Student: How can an antibody grip a surface where greasy side chains lie among glutamines and charged groups, which need polar partners once water is displaced? The target is the sulfurtransferase TusB: MMNKSLYLLQSSFSATPAALEKLAQVYGPEDSVVLMGESVLQFQQPFLQRLDRIYVLDTDAEILAGQTSEHMQIISYAEFADLCLNYSRCIRLN

The starting antibody Fv is: VH: QVQLVQSGAEVKKPGASVKVSCKASGYTITDYAINWMRQAPGQGLEWMGWIYLSIGRITYADKFQGRVTFTLDTSISTAYMELSRLRSDDTAVYYCARFNPLAGALQYWGQGTLVTVSS VL: DVVMTQSPLSLPVTLGQPASISCRSSQSLLELNGYNMLHWYLQKPGQSPQLLIYLASNRASGVPDRFSGSGSGTDFTLKISRVEAEDVGVYYCMQEINARSTFGQGTKLEIK

Predicted complex (target, then binder):
Amino acid sequence: MMNKSLYLLQSSFSATPAALEKLAQVYGPEDSVVLMGESVLQFQQPFLQRLDRIYVLDTDAEILAGQTSEHMQIISYAEFADLCLNYSRCIRLN
Amino acid sequence: QVQLVQSGAEVKKPGASVKVSCKASGYTITDYAINWMRQAPGQGLEWMGWIYLSIGRITYADKFQGRVTFTLDTSISTAYMELSRLRSDDTAVYYCARFNPLAGALQYWGQGTLVTVSS
Amino acid sequence: DVVMTQSPLSLPVTLGQPASISCRSSQSLLELNGYNMLHWYLQKPGQSPQLLIYLASNRASGVPDRFSGSGSGTDFTLKISRVEAEDVGVYYCMQEINARSTFGQGTKLEIK
Repeated sequence: MMNKSLYLLQSSFSATPAALEKLAQVYGPEDSVVLMGESVLQFQQPFLQRLDRIYVLDTDAEILAGQTSEHMQIISYAEFADLCLNYSRCIRLN
Repeated sequence: QVQLVQSGAEVKKPGASVKVSCKASGYTITDYAINWMRQAPGQGLEWMGWIYLSIGRITYADKFQGRVTFTLDTSISTAYMELSRLRSDDTAVYYCARFNPLAGALQYWGQGTLVTVSS
Repeated sequence: DVVMTQSPLSLPVTLGQPASISCRSSQSLLELNGYNMLHWYLQKPGQSPQLLIYLASNRASGVPDRFSGSGSGTDFTLKISRVEAEDVGVYYCMQEINARSTFGQGTKLEIK
């Protein structure tokens, strides 16, 4: 698949909203986002709620205490590695 | 300055369609969702849905699903709302507004377009 | 469907006196991140709505500090510490859960 990006969002809880603002400026129709670390606590942010799907690592999903959404897909580290191979690039957002 | 300027008032007969335009300036129209609302005379605001072209998504409120279509013409920075099979209770002022992806609020609103449906 | 219920629907107020408007939702608007997805708008006579308060308690740019929002979960309040003539209009709360919006019925504020 050409010209699609996988965004990796791993910021502190308080820095995640700013990173999402940047993501909203560059996100394309065929792109995807993986939330990692404390950023997962922001999965309900308005921009993220509009996406078809967001990815969360299973180890990071533990801090959600069972809270999920229909568009959230919880993935293993092995699935994350496979996901990265399906995109033209993987971009870490700070 | 961000500005949304809507097309002028329309008078339609029942069964017709109407297409309201919303021209954006001061930003790239595809980068933010455009929401559509309406307000019947003397009544409150009603959400109709949104279009968010940069992420490839459109959502319609259930009440309007099947009768409303949102489109964009990026070449003239204009959003459109088309409502078909008009009834007299579709008489309302129709608004476009820009979604704020950080706050989820509607910060910038068009001036409104009165659509009157009468026989 | 999230139902938003405002009270009162009509609010006559003496100039310079405080005003309070209630908004109640049929389900919690509090998200895991601690934010409440509740916004307040003012529609002045003959004008489009304008944003006053976002995320329950944050004033939009240019909104005077006599306006404040509070509440969490299902119960929210908009307060005006000292009503001025320019505050006349209809106030709406709006929820934004799961990328879908619902407005309250509106509260008409008038100077008596």

Tutor: Every structure and binding effect here is a prediction, and nothing is measured. Numbering runs sequentially along each chain, without an antibody scheme. Initially, heavy Trp50, Tyr52, Ile55 and Phe99 surround target Arg50, which forms a salt bridge with light Glu96. Light-chain loop CDR-L1 meets target Gln42, Gln44 and nearby nonpolar residues.

Student: What does light E31H do in that loop?

Tutor: It is predicted to destabilize the complex greatly. Light Glu31 rests against target Gln44, whereas the histidine variant cannot be placed reliably. A ring may fit poorly where a flexible chain lay.

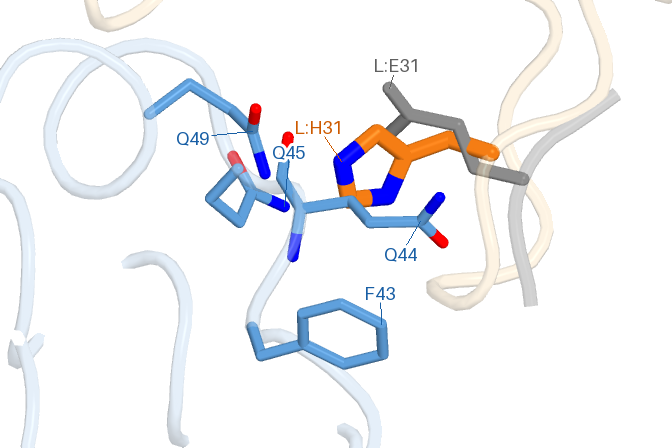
Light E31H is overlaid on the earlier pose near target Phe43, Gln44 and Gln45, with the old side chain gray, the new orange and target residues blue. The close-ups each come from a single predicted structure, whose polar contacts are dashed; the text counts only contacts that most of the models share.

Student: And light E31N with light M37L?

Tutor: That is a large predicted loss. The original residues touch target Gln44 and Pro46, respectively. Both replacements are shorter and might not reach, but without a dependable pose neither can be singled out.

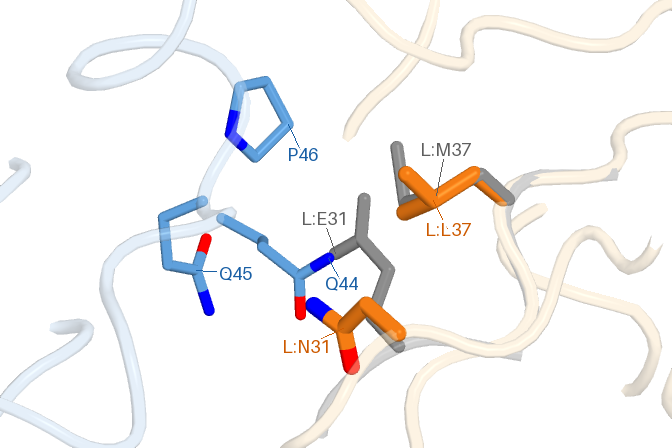
Light E31N and M37L are overlaid on the earlier pose beside target Gln44, Gln45 and Pro46.

Student: How does heavy P101T fare, in CDR-H3?

Tutor: It comes out behind in the prediction. Heavy Pro101 lies against target Ala24 and Phe47, sharing a backbone hydrogen bond with the latter. Threonine's placement is uncertain; proline's rigidity may hold the loop ready for that bond.

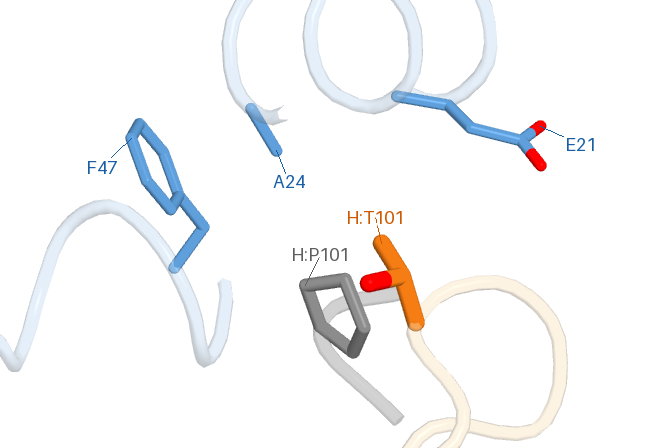
Heavy P101T is superimposed on the earlier pose near target Glu21, Ala24 and Phe47.

Student: What about heavy S54T with heavy L102R?

Tutor: The pair makes a much poorer predicted binder. Heavy Ser54 skims the target loop from Tyr27 to Pro29, while heavy Leu102 grazes target Pro17, Glu21, Gln45 and Pro46. Added bulk or charge could be responsible, though no trustworthy arrangement emerges.

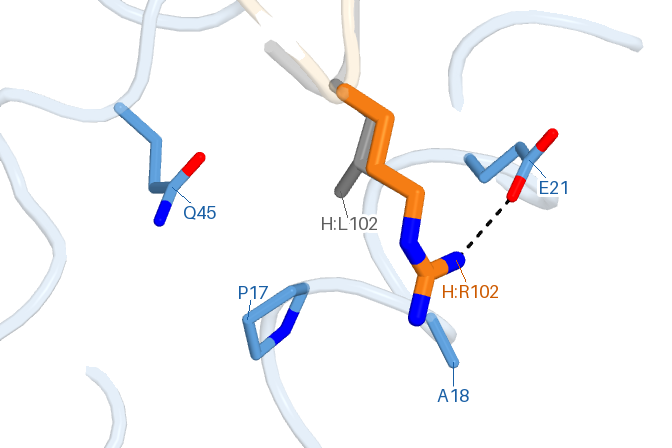
Heavy L102R appears with target Pro17, Ala18, Glu21 and Gln45.

Student: Suppose CDR-H2 takes heavy L53F and S54P?

Tutor: Together they are predicted to be very harmful. Both original residues only brush target Pro29, and the variant's position is unresolved. Proline might distort the binder loop, or phenylalanine crowd it.

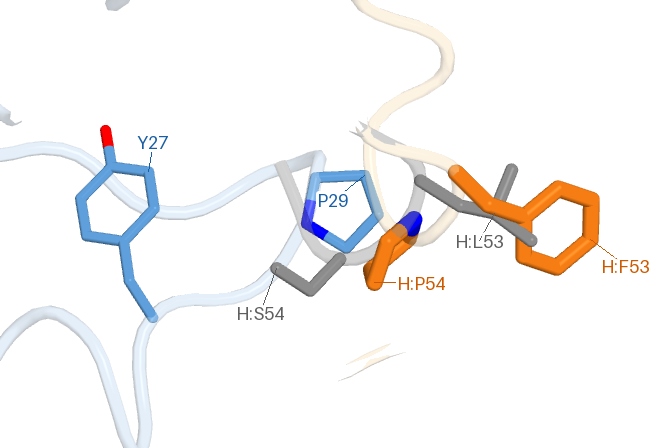
Heavy L53F and S54P are laid onto the earlier pose near target Tyr27 and Pro29.

Student: What happens with light N98K, in CDR-L3?

Tutor: It is a predicted gain, and this variant becomes the current lead. Lysine adds length and positive charge, yet like asparagine it hardly meets target Gln49. The contacts do not explain the improvement.

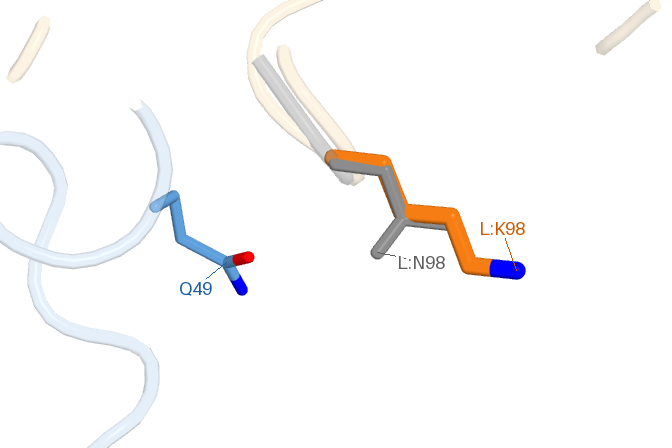
Light N98K is shown beside target Gln49.

Student: The next step pairs heavy R57Q with heavy F99E. How does it compare?

Tutor: It comes out about level in the prediction, so neither edit is kept. Heavy Glu99 gains a salt bridge to target Arg50 but lacks phenylalanine's contact with target Pro46. Heavy Gln57 still touches target Asp52 but loses arginine's hydrogen bonding to the backbone of target Arg50 and Leu51. Heavy Pro101 also leaves target Ala24. Gains and losses may cancel.

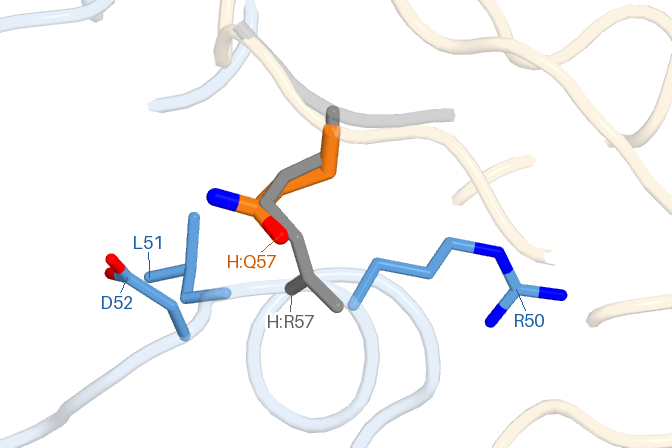
Heavy R57Q appears with target Arg50, Leu51 and Asp52.

Student: What does light E31Q do to the current lead?

Tutor: It falls far behind in the prediction. Glutamine keeps roughly the shape of the glutamate lying against target Gln44, but drops its charge. That charge may matter in this design, although there is no reliable pose to show why.

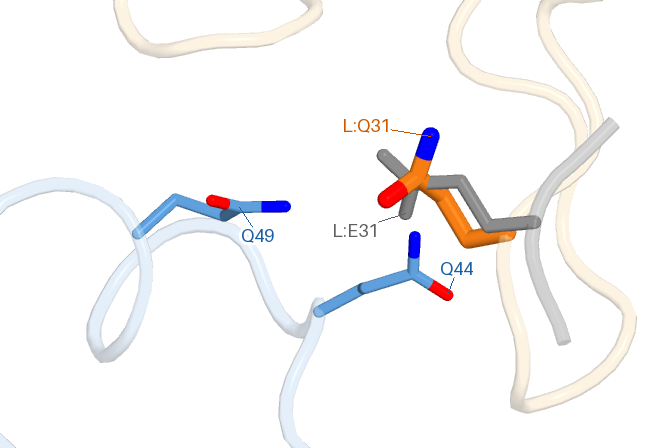
Light E31Q is overlaid on the earlier pose near target Gln44 and Gln49.

Student: And heavy Y52D with light L32Y?

Tutor: They are predicted to destabilize the complex severely. Heavy Tyr52 covers target Phe47 and Arg50, while light Leu32 meets target Phe43 and Gln67 and hydrogen-bonds through its backbone to target Gln44. The new contacts are uncertain. Losing an aromatic face or overfilling the leucine's space could each hurt.

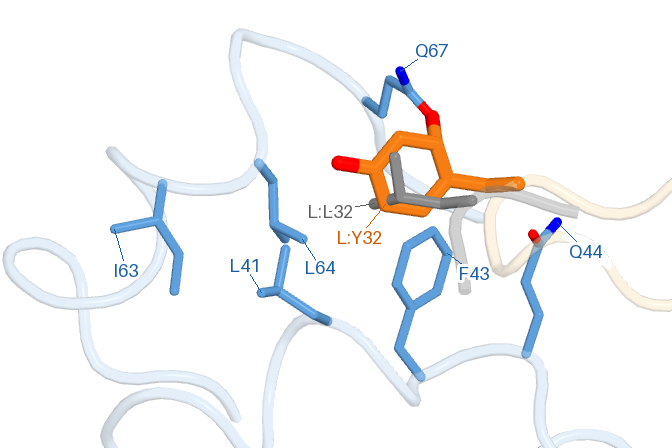
Light L32Y is shown among target Leu41, Phe43, Gln44, Leu64 and Gln67.

Student: How about heavy F99D with light M37Y?

Tutor: This is a better predicted binder, and both edits join the current lead. Heavy Asp99 trades phenylalanine's packing against target Pro46 and Arg50 for a salt bridge to that arginine. Light Tyr37 settles against target Pro46, which methionine was by now only grazing. Elsewhere, heavy Leu102 reaches target Leu20 and light Glu31 hydrogen-bonds to target Gln44, although light Leu32 leaves target Phe43. Plausibly the acid satisfies the arginine while the new ring covers the proline, but the credit cannot be divided.

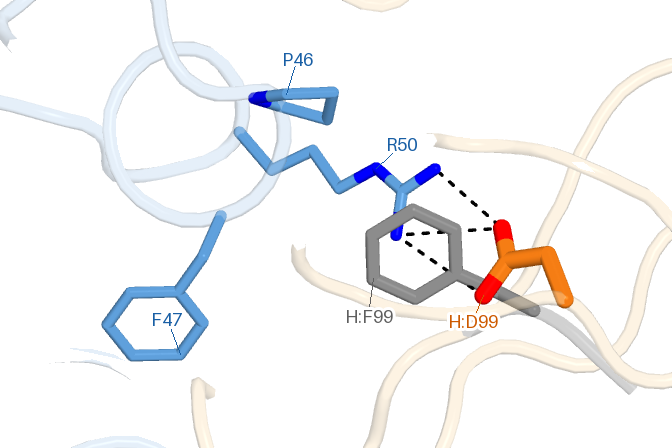
Heavy F99D appears with target Pro46, Phe47 and Arg50.

Student: What follows from heavy I55Y and light E31F?

Tutor: A large predicted loss. Heavy Ile55 nestles among target Tyr27, Phe47, Arg50 and Leu51; tyrosine picks up target Pro29 but gives up Phe47 and Arg50. Light Phe31 still touches target Gln44, but its ring cannot supply the hydrogen bond. Heavy Pro101 also loses its packing against target Phe47, and light Ala99 against target Gln49, suggesting that the rings disturb the wider fit.

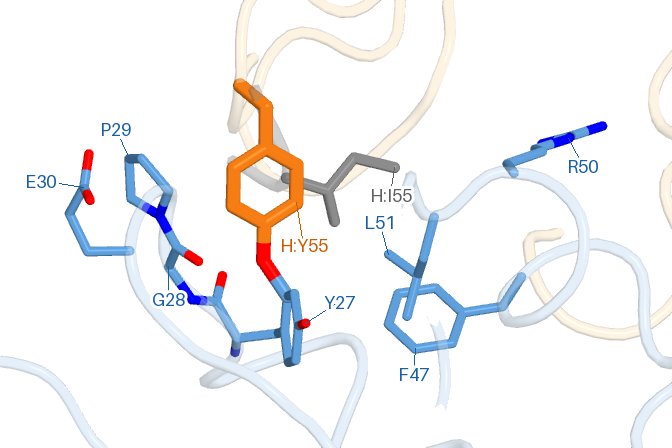
Heavy I55Y is shown among target Tyr27, Pro29, Phe47, Arg50 and Leu51.

Student: Where do heavy W50Y and L102I land?

Tutor: Far behind in the prediction. Heavy Tyr50 touches target Arg50 as tryptophan did, and heavy Ile102 keeps target Leu20 while adding Glu21. Heavy Arg57 slips off target Asp52, but the contacts hardly account for so large a drop. Ring size or side-chain branching may matter.

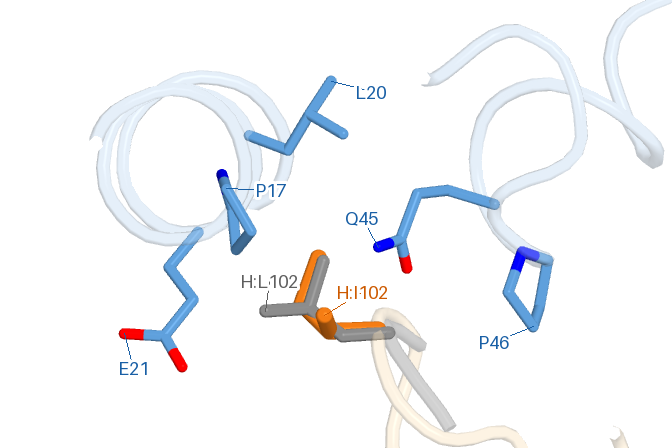
Heavy L102I appears near target Pro17, Leu20, Glu21 and Pro46.

Student: What about heavy A103T together with light E31Q?

Tutor: The combination is predicted to be helpful and is carried into the current lead. Light Gln31 preserves glutamate's packing and hydrogen bond with target Gln44, as an amide can. Heavy Thr103, like alanine, only skirts target Pro46, so the contacts leave the gain unexplained. Light E31Q alone fared badly earlier; the difference could lie in the threonine, or in heavy Asp99 and light Tyr37 now being present.

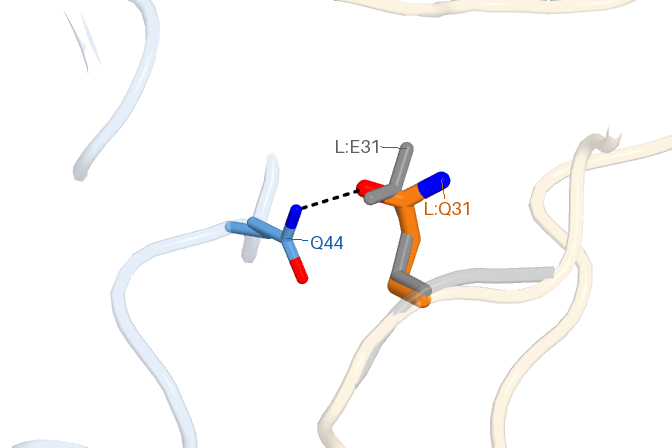
Light E31Q is shown beside target Gln44.

Student: And heavy A33G, in CDR-H1, with heavy L102G?

Tutor: These are predicted to be strongly harmful. Heavy position 33 loses its faint touch on target Arg50. Heavy Gly102 abandons leucine's packing against target Leu20 and Glu21, merely brushing Gln45 and Pro46. Heavy Pro101 regains target Ala24, but lost surface and looser loops probably outweigh that.

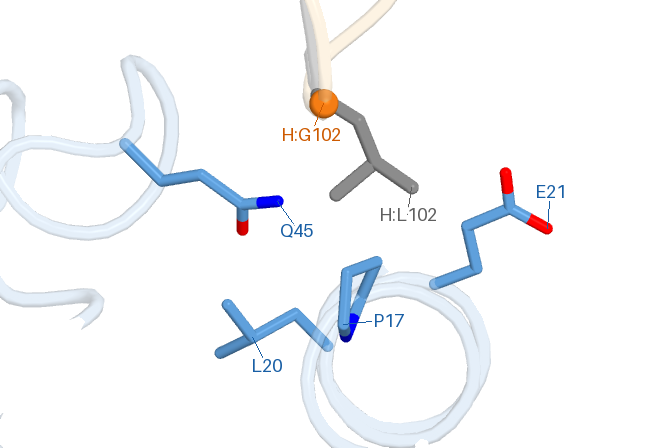
Heavy L102G appears with target Pro17, Leu20, Glu21 and Gln45.

Student: How do heavy T103N and light N33Y compare?

Tutor: They give a poorer predicted binder. Heavy Asn103 stays at the fringe, near target Gln45 and Pro46. Light Tyr33 keeps target Phe13 and adds Leu41, but forfeits asparagine's packing and hydrogen bond with target Gln42, while light Leu32 loses target Leu64. The missing bond is a plausible cause, though neither edit is isolated.

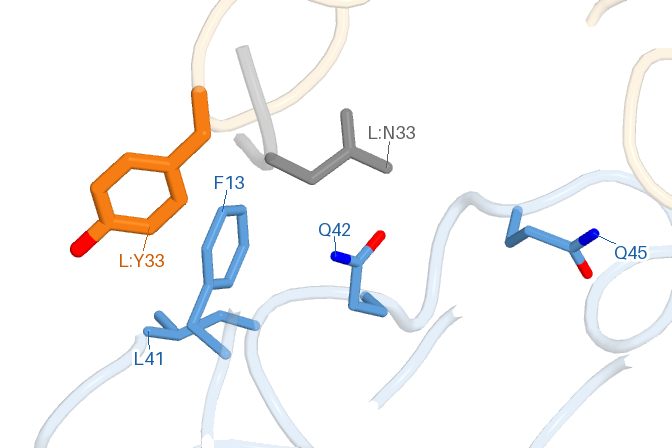
Light N33Y is shown with target Phe13, Leu41, Gln42 and Gln45.

Student: Which design ranks highest overall?

Tutor: The one carrying heavy F99D and A103T with light E31Q, M37Y and N98K, a far better predicted binder than the start. Its sequence is: VH: QVQLVQSGAEVKKPGASVKVSCKASGYTITDYAINWMRQAPGQGLEWMGWIYLSIGRITYADKFQGRVTFTLDTSISTAYMELSRLRSDDTAVYYCARDNPLTGALQYWGQGTLVTVSS VL: DVVMTQSPLSLPVTLGQPASISCRSSQSLLQLNGYNYLHWYLQKPGQSPQLLIYLASNRASGVPDRFSGSGSGTDFTLKISRVEAEDVGVYYCMQEIKARSTFGQGTKLEIK

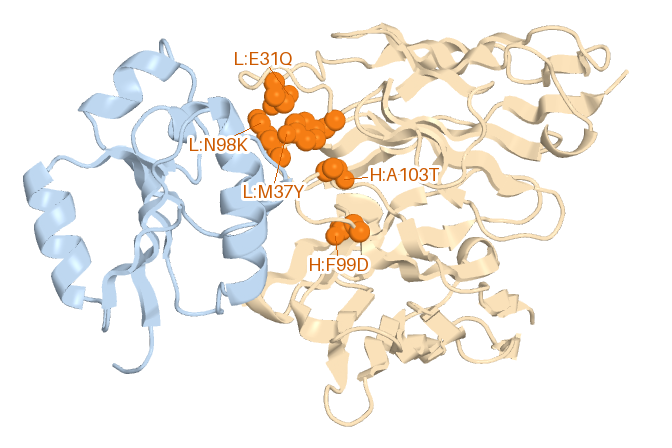
The whole final complex shows the target in pale blue, the binder in pale orange and side chains differing from the start as orange spheres.

Student: So what does this target want from a binder?

Tutor: The predictions favor enclosing target Arg50 with acids at heavy 99 and light 96 and the aromatic faces of heavy Trp50 and Tyr52, while heavy Arg57 bonds to the target backbone. For nonpolar packing, they favor heavy Ile55 and Pro101 against target Phe47, heavy Leu102 against target Leu20, light Tyr37 against target Pro46, and light Leu32 against target Leu41 and Leu64. Target Gln42 and Gln44 are best matched by hydrogen-bonding partners, light Asn33 and Gln31, though that glutamine is favored only alongside the other retained edits. Lysine is preferred at light 98, for no evident structural reason.

The predictions argue against replacing heavy Pro101 or putting a ring at light 31. Less certainly, since the evidence comes from paired edits, they disfavor rings at light 32 and 33, enlarging heavy 53 to 55, shrinking the aromatics at heavy 50 and 52, and exchanging heavy Leu102 for arginine, isoleucine or glycine.